Side-chain changes in a minibinder directed at a DinB family protein

The target was a DinB family protein from a Dehalococcoidia bacterium, or possibly one domain of it.

Target sequence: MNDPLAQMFRYNAWANATLLAACRDVPGDRLDIVPGGTFGSIRDTLLHFIGSQDAYLSHLAGGGPDLDRWWRDSWMGLDVLSERATASSARLVEAAESLETDADVTFGQEYGERIRARKSALLVQALQHATEHREQICATLTHLGIQPPDLSGWAWGEATGAVEELES

Its site combined a loop around Thr38 and Phe39, a stretch from Pro65 to Arg72, a loop around Tyr111, and helices bearing Asp44, several histidines and Gln136. The binder was a 72-residue protein with four helices.

Starting binder sequence: MSEEIERAQERLEEVEGTPYEELSAEDKREVREIAYFIADLARVDPEAARAIMRRAREEKNQALLSFVRSAD

Computed backbone of the complex, before any changes:
Amino acid sequence: MNDPLAQMFRYNAWANATLLAACRDVPGDRLDIVPGGTFGSIRDTLLHFIGSQDAYLSHLAGGGPDLDRWWRDSWMGLDVLSERATASSARLVEAAESLETDADVTFGQEYGERIRARKSALLVQALQHATEHREQICATLTHLGIQPPDLSGWAWGEATGAVEELES
Amino acid sequence: MSEEIERAQERLEEVEGTPYEELSAEDKREVREIAYFIADLARVDPEAARAIMRRAREEKNQALLSFVRSAD
Repeated sequence: MNDPLAQMFRYNAWANATLLAACRDVPGDRLDIVPGGTFGSIRDTLLHFIGSQDAYLSHLAGGGPDLDRWWRDSWMGLDVLSERATASSARLVEAAESLETDADVTFGQEYGERIRARKSALLVQALQHATEHREQICATLTHLGIQPPDLSGWAWGEATGAVEELES
Repeated sequence: MSEEIERAQERLEEVEGTPYEELSAEDKREVREIAYFIADLARVDPEAARAIMRRAREEKNQALLSFVRSAD
């Protein structure tokens, strides 16, 4: 059983939910601002990295993603996006929990690629990619004068009881 | 078809070496449209689509590769 790997994806699920909840308080016109050096606006970045969770899951299963949903999807509001994030984040936890043999998969035919990757490498990419884009969104919030949520591992540890400040 | 492929490759050469996130809004849109073209091409001529992607990989076209692989 790989409890540390599953815990990393439980953090990912928590961080996604925490960020999406904070975005509900952001005025809508601020969600469209594009700072340099980012994937795009907060809306664009949320669509991109949440949609990428489904793409990584399909790669892990040996299949292909729905490119229309992954690359061409339109903004559908935070309620629907949060539901998608919750579902794909939970499926990534399940993928981590059920990994017994670190086999290879092949993917990318739908977009002109043929890539063979170890399943653990796909899980590393899924975790790292979401972390990078969550930080881009937090930096954009800071740029806009909006305090971002604390998405640190310490905040997650305190929220789940894995970390506790002790009395002197 | 052949003219469209050549045009896509010429445009990719203009942005190669620049990661997707560093592109202007206009160039980001153009890279997305090229990715859409490659996906459509893969349905009818998968070898041609693979040739475009192989060339992008050989030339280390960061704009296209980072977008397509969600590496940004």

All structures were predictions, and any gain or loss of binding was likewise computed, not measured. Each variant was made from and compared with the reference, the best design up to that point, initially the starting binder.

The first change was Arg50→Tyr, in the binder's third helix, where the arginine lay against target Gly112. The variant was predicted to bind worse. Tyrosine kept that contact and added one with target Arg114, so the contacts did not explain the result, although losing a positive charge near target Glu113 may have mattered.

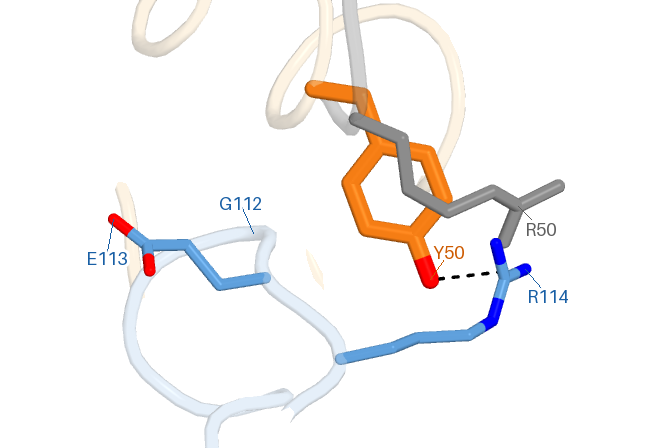
Arg50→Tyr beside target Gly112, Glu113 and Arg114, with the old side chain gray, the new one orange and target residues blue. Dashes in these pictures mark polar contacts in a single prediction; the text counts only contacts that most of the models share.

Ala71→Pro altered a fourth-helix residue that only grazed target His129. The modelled interface deteriorated. Proline brushed target Gln125, while hydrogen bonds from the binder's Ser70 backbone to target His129 and from binder Glu21 to target Gln136 disappeared. Lacking an amide hydrogen, proline probably disturbed the end of the helix.

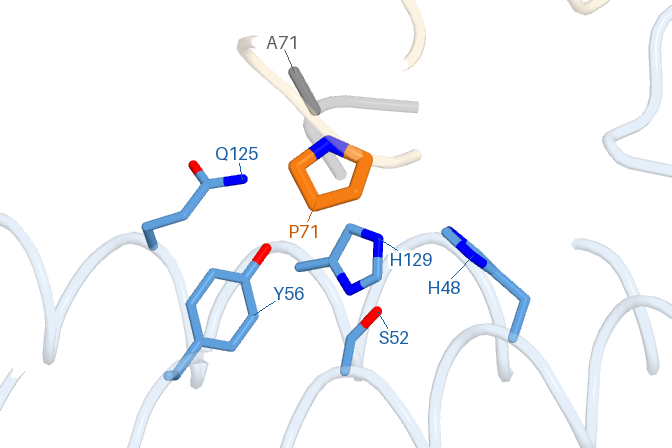
Ala71→Pro with target His48, Tyr56, Gln125 and His129.

In Glu21→Met + Ala49→Ile + Arg50→Val, the glutamate, in a binder loop, had touched target Thr38 and hydrogen-bonded to Gln136, while the other two residues lay by target Gly112, the alanine only marginally. This combination came out behind in the prediction. It could not be placed reliably on the target, and no single change could be blamed.

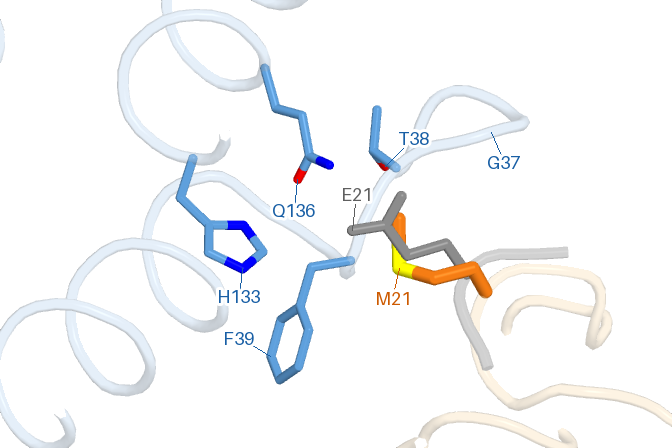
Glu21→Met with target Thr38, Phe39 and Gln136.

Val68→Gln replaced a fourth-helix side chain resting on target Tyr111. Predicted binding was far worse, and the arrangement of the complex became uncertain. A longer, polar amide was presumably a poor substitute for a compact hydrocarbon against the aromatic ring.

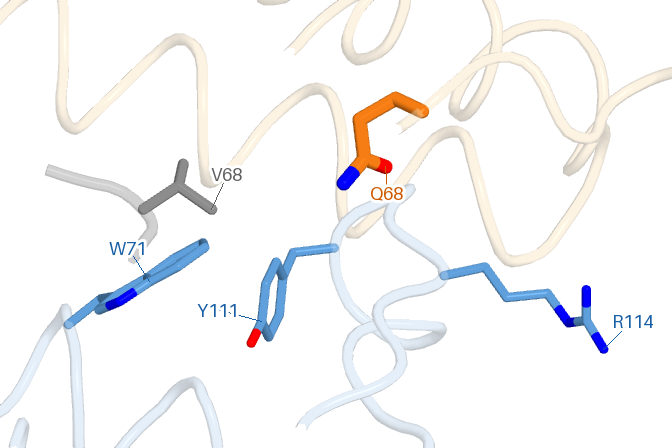
Val68→Gln, superimposed on the reference pose, with target Trp71, Tyr111 and Arg114.

Met53→Ala + Phe67→Ser + Val68→Thr involved binder residues that touched, respectively, target Gly112 and Glu113, Phe39 and Trp71, and Tyr111. The variant fell far behind in the prediction, with no dependable binding orientation. Together the changes removed much nonpolar surface, a likely cause.

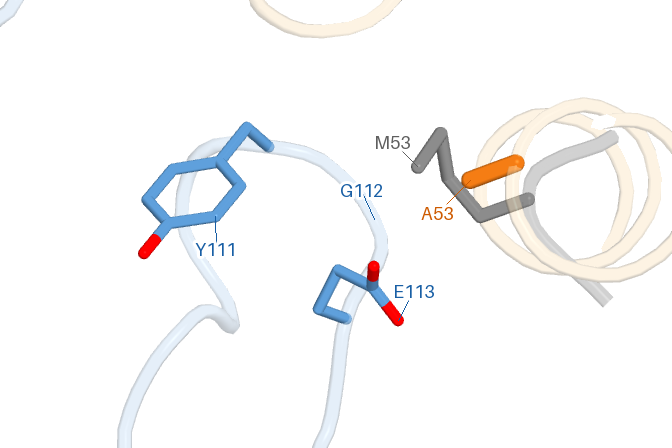
Met53→Ala, superimposed on the reference pose, with target Tyr111, Gly112 and Glu113.

Ala39→Glu lengthened a second-helix side chain that had barely reached target Leu67, Trp71 and Glu110. The modelled interface improved, and this variant became the reference. Glutamate formed a salt bridge with target Arg72, lay against Glu110 and Tyr111, and hydrogen-bonded to the tyrosine. Its reach and charge apparently put an underused position to work, even though binder Asp72 now sat near the like-charged target Glu110.

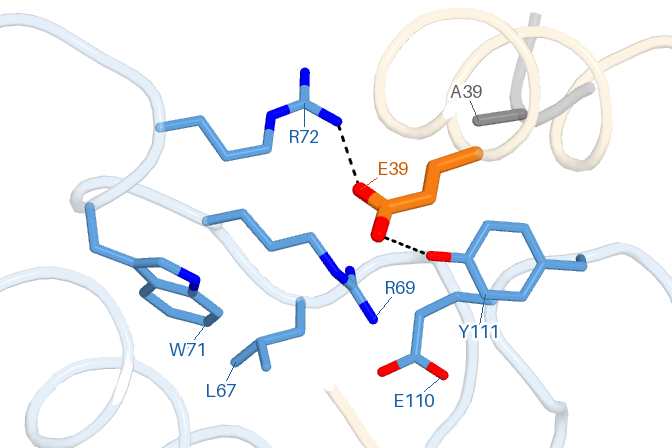
Ala39→Glu with target Leu67, Trp71, Arg72, Glu110 and Tyr111.

Glu16→Arg + Glu21→Phe + Val44→Glu was built on that design. Binder residues 16 and 44 had no persistent target contact, whereas Glu21 touched target Gly37 and Thr38 and hydrogen-bonded to the Gly37 backbone and Gln136. The result was predicted to bind worse. Phenylalanine kept the backbone bond and reached target Phe39 but could not bond to Gln136, and binder Ser70 lost a hydrogen bond to target His133. The added packing may not have repaid these losses, though the two other changes could also have contributed.

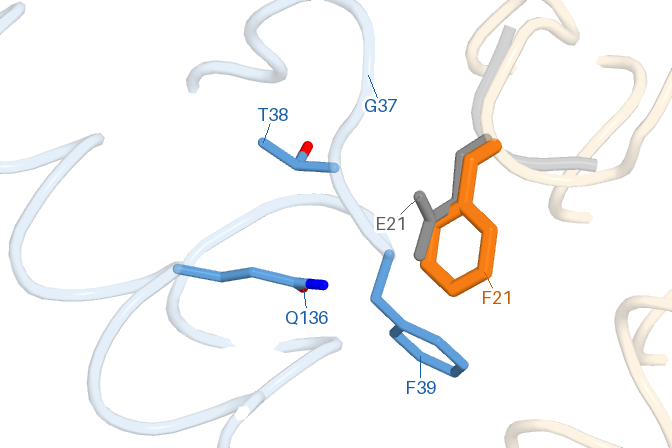
Glu21→Phe with target Gly37, Thr38, Phe39 and Gln136.

Glu21→Phe + Ile38→Leu + Val44→Glu repeated two of those changes and altered a second-helix isoleucine that sat against target Tyr111. It came out behind the reference in the prediction. Phenylalanine now also touched target His133, but the same two hydrogen bonds were missing, and leucine only skimmed target Glu110 and Tyr111. Any of these losses might have been responsible.

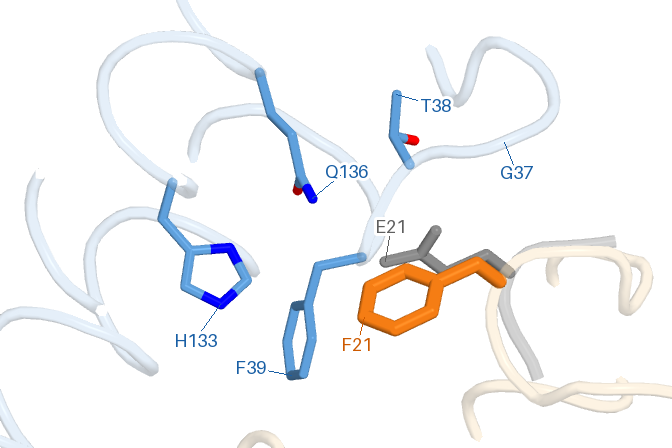
Glu21→Phe with target Gly37, Thr38, Phe39, His133 and Gln136.

Asp40→Glu added one methylene to a second-helix residue salt-bridged to target Arg72. The modelled interface deteriorated sharply, and the binder's placement was no longer trustworthy. Since the charge was unchanged, the position seemed to depend on the shorter reach of aspartate.

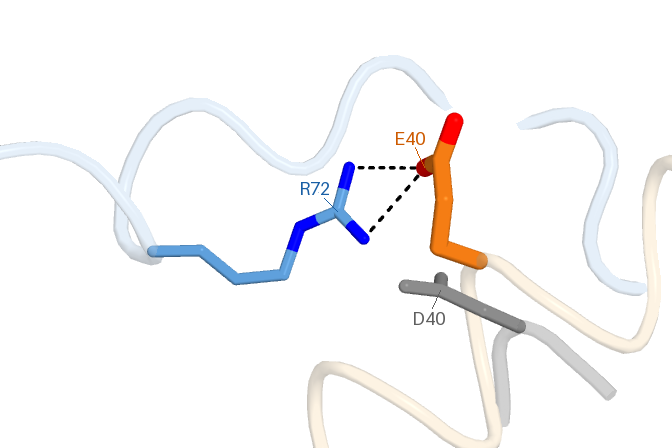
Asp40→Glu with target Arg72.

Glu39→Lys reversed the charge of the binder residue that paired with target Arg72 and contacted Glu110 and Tyr111. This variant was predicted to bind far worse. Lysine retained the packing and found a salt bridge with target Asp66, but the Arg72 bridge and Tyr111 hydrogen bond were gone, as was a bond from binder Arg43 to the target's Pro65 backbone. A positive charge was probably ill suited to the vicinity of target Arg69 and Arg72.

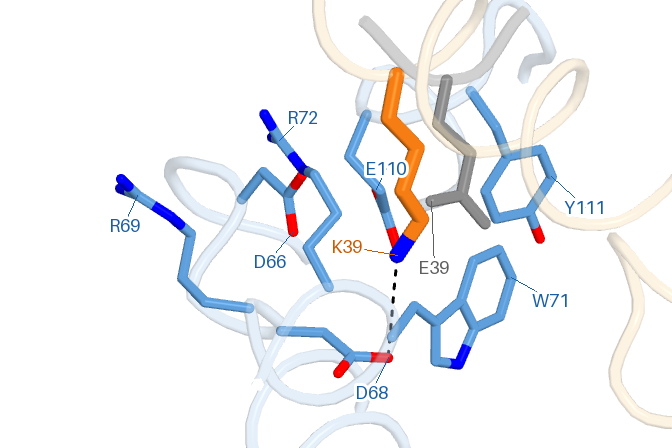
Glu39→Lys with target Asp66, Arg69, Arg72, Glu110 and Tyr111.

Glu39→Ser + Arg43→Phe + Arg57→Glu changed that same glutamate, the arginine bonded to the target's Pro65 backbone, and a third-helix arginine salt-bridged to target Glu113. The prediction put it far behind and yielded no reliable complex. Removing both salt bridges and placing an acid by Glu113 offered a plausible collective explanation.

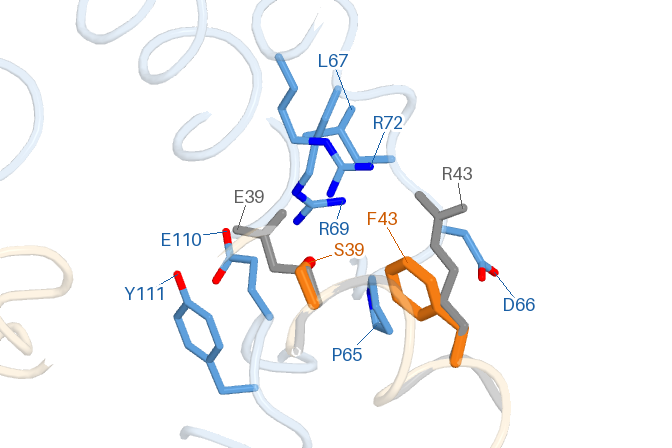
Glu39→Ser + Arg43→Phe, superimposed on the reference pose, with target Pro65, Arg69, Arg72 and Tyr111.

Before Glu22→Arg + Tyr36→Phe + Arg50→Glu, binder Glu22 grazed target Gly37, Tyr36 leaned on target Arg72, and Arg50 touched target Gly112 and Glu113, hydrogen-bonding to the glycine backbone. Modelled binding became much worse. The binder shifted, with its Phe36 against target Leu67, Trp71 and Arg72, and lost hydrogen bonds from its Glu21, Lys28 and position 50. Repulsion between the new Glu50 and target Glu113 may have contributed, but was not tested alone.

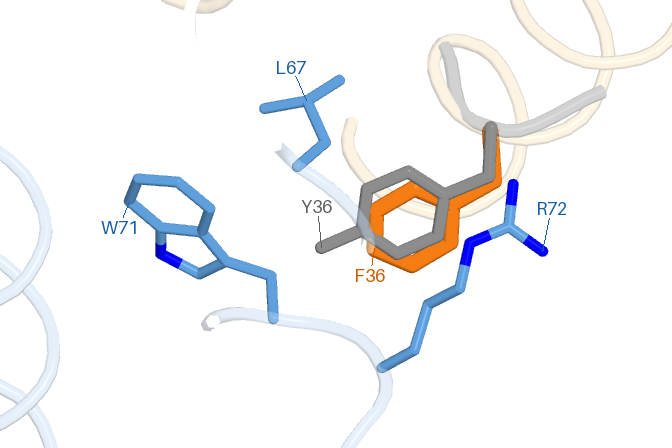
Tyr36→Phe, with the earlier binder superimposed on the variant's pose, beside target Leu67, Trp71 and Arg72.

Ile38→Leu on its own moved the branch point of a side chain resting on target Tyr111. The variant was predicted to bind worse. Leucine still met the ring, but binder Ala35 no longer did, binder Glu39 lost its packing on target Glu110, and the bond to target Gln136 disappeared. Isoleucine's shape seemed to seat the helix better.

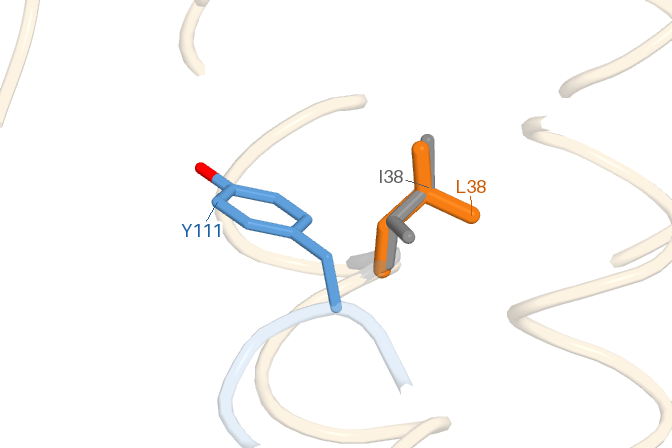
Ile38→Leu with target Tyr111.

Phe67→Lys exchanged a fourth-helix ring that lay against target Phe39. The modelled interface deteriorated. Lysine scarcely reached target Phe39 and His48, and binder Ala35 and Ile38 left target Tyr111. A new salt bridge from binder Arg69 to target Glu113 apparently did not compensate for the lost nonpolar packing.

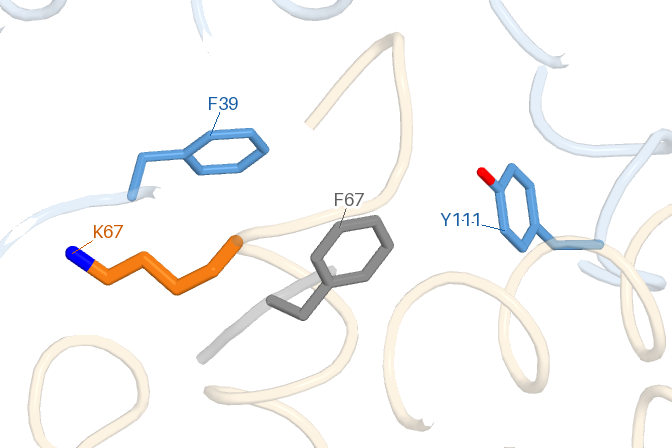
Phe67→Lys with target Phe39 and Tyr111.

Arg32→Gln neutralized a second-helix residue that lay along target Phe39 and formed a salt bridge with Asp44. It came out far behind in the prediction, leaving the docking in doubt. Glutamine, shorter and uncharged, probably could not reproduce that dual role.

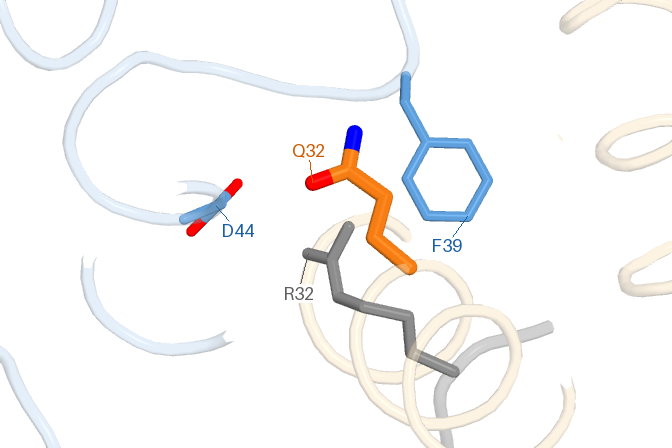
Arg32→Gln with target Phe39 and Asp44.

Met53→Gln made a third-helix side chain polar where, in this reference, it touched target Tyr111. Binding was predicted to be worse. Glutamine hydrogen-bonded to the tyrosine's backbone, but binder Ala35, Ile38 and Glu39 lost packing or bonding with that residue. Methionine had likely helped maintain a nonpolar enclosure around the ring.

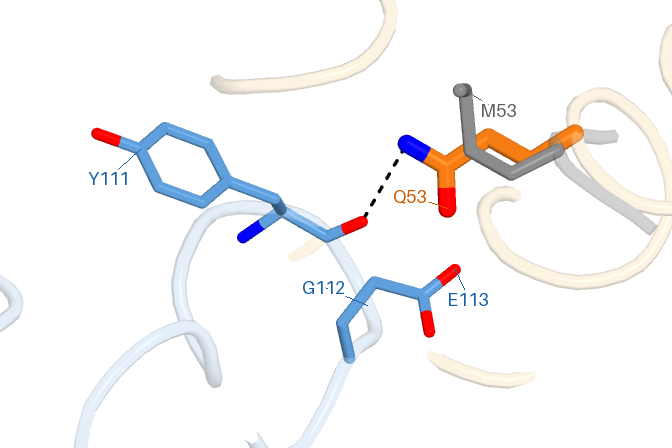
Met53→Gln with target Tyr111, Gly112 and Glu113.

In Lys28→Ile + Arg50→Lys + Met53→Phe, the second-helix lysine had hydrogen-bonded to the target's Thr38 backbone and touched Phe39, while the other two engaged the target loop from Tyr111 to Glu113. The modelled interface deteriorated greatly, and no convincing pose emerged. Isoleucine's side chain could not supply the lysine's bond, but the individual effects were inseparable.

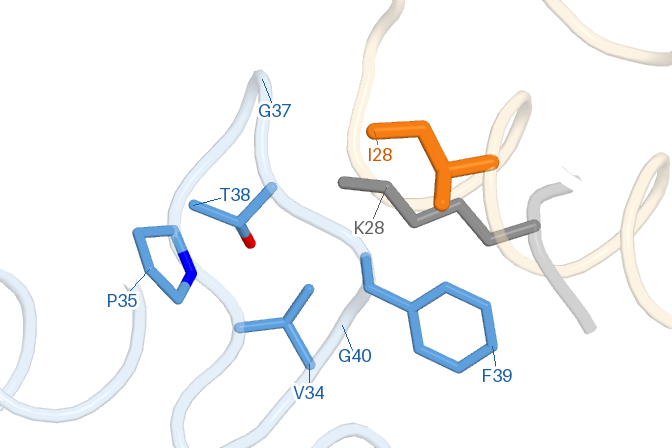
Lys28→Ile with target Gly37, Thr38 and Phe39.

Val68→Ile + Ala71→Ser + Asp72→Leu altered the binder's C-terminal end, where valine met target Tyr111, alanine grazed target His48, Ser52 and Tyr56, and aspartate lay near target Glu110. The variant came out ahead in the prediction and became the reference. Ile68 and Ser71 both contacted target Tyr111, while Leu72 rested on target Ile115 and hydrogen-bonded through its backbone to His59. Binder Glu39 gained contact with target Arg69 but lost its bond to Tyr111. Relief of charge repulsion and added nonpolar contact were plausible reasons, although no one change could be credited.

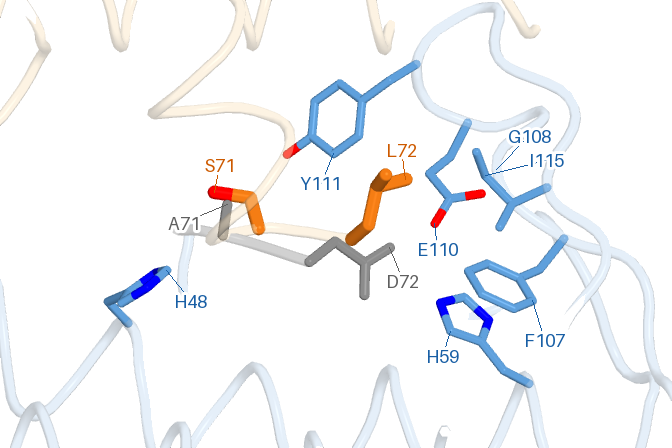
Asp72→Leu + Ala71→Ser with target His59, Glu110, Tyr111 and Ile115.

This design, carrying Ala39→Glu + Val68→Ile + Ala71→Ser + Asp72→Leu, was the best overall. Its interface was modelled with confidence, and it was predicted to bind far better than the starting binder.

Final binder sequence: MSEEIERAQERLEEVEGTPYEELSAEDKREVREIAYFIEDLARVDPEAARAIMRRAREEKNQALLSFIRSSL

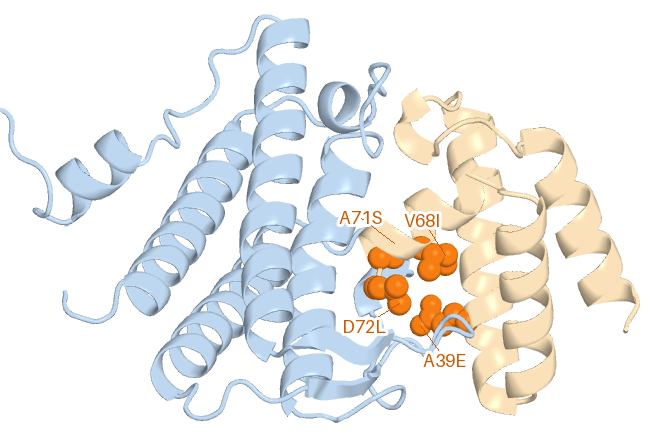
The final complex, with the target pale blue, the binder pale orange and side chains differing from the start as orange spheres.

The predictions favored charges matched to the target in both sign and reach: glutamate at binder position 39 facing target Arg69 and Arg72, aspartate at 40 facing Arg72, and arginine at 32 facing Asp44. They also favored nonpolar side chains at the target's aromatic residues, with Phe67 on target Phe39, and Ile38, Met53 and valine or isoleucine at 68 in the region of target Tyr111. Evidence from combined changes alone supported keeping the binder's Glu21, Lys28, Arg43 and Arg57, and ending the chain with serine and leucine. Arginine at binder position 50 was never bettered.

The modelled interface argued against polar replacements at binder positions 53, 67 and 68, a positive charge at 39, loss of charge at 32 and proline at 71. Even the conservative changes Asp40→Glu and Ile38→Leu were disfavored, suggesting that this target required the fitting shape as well as the fitting chemistry.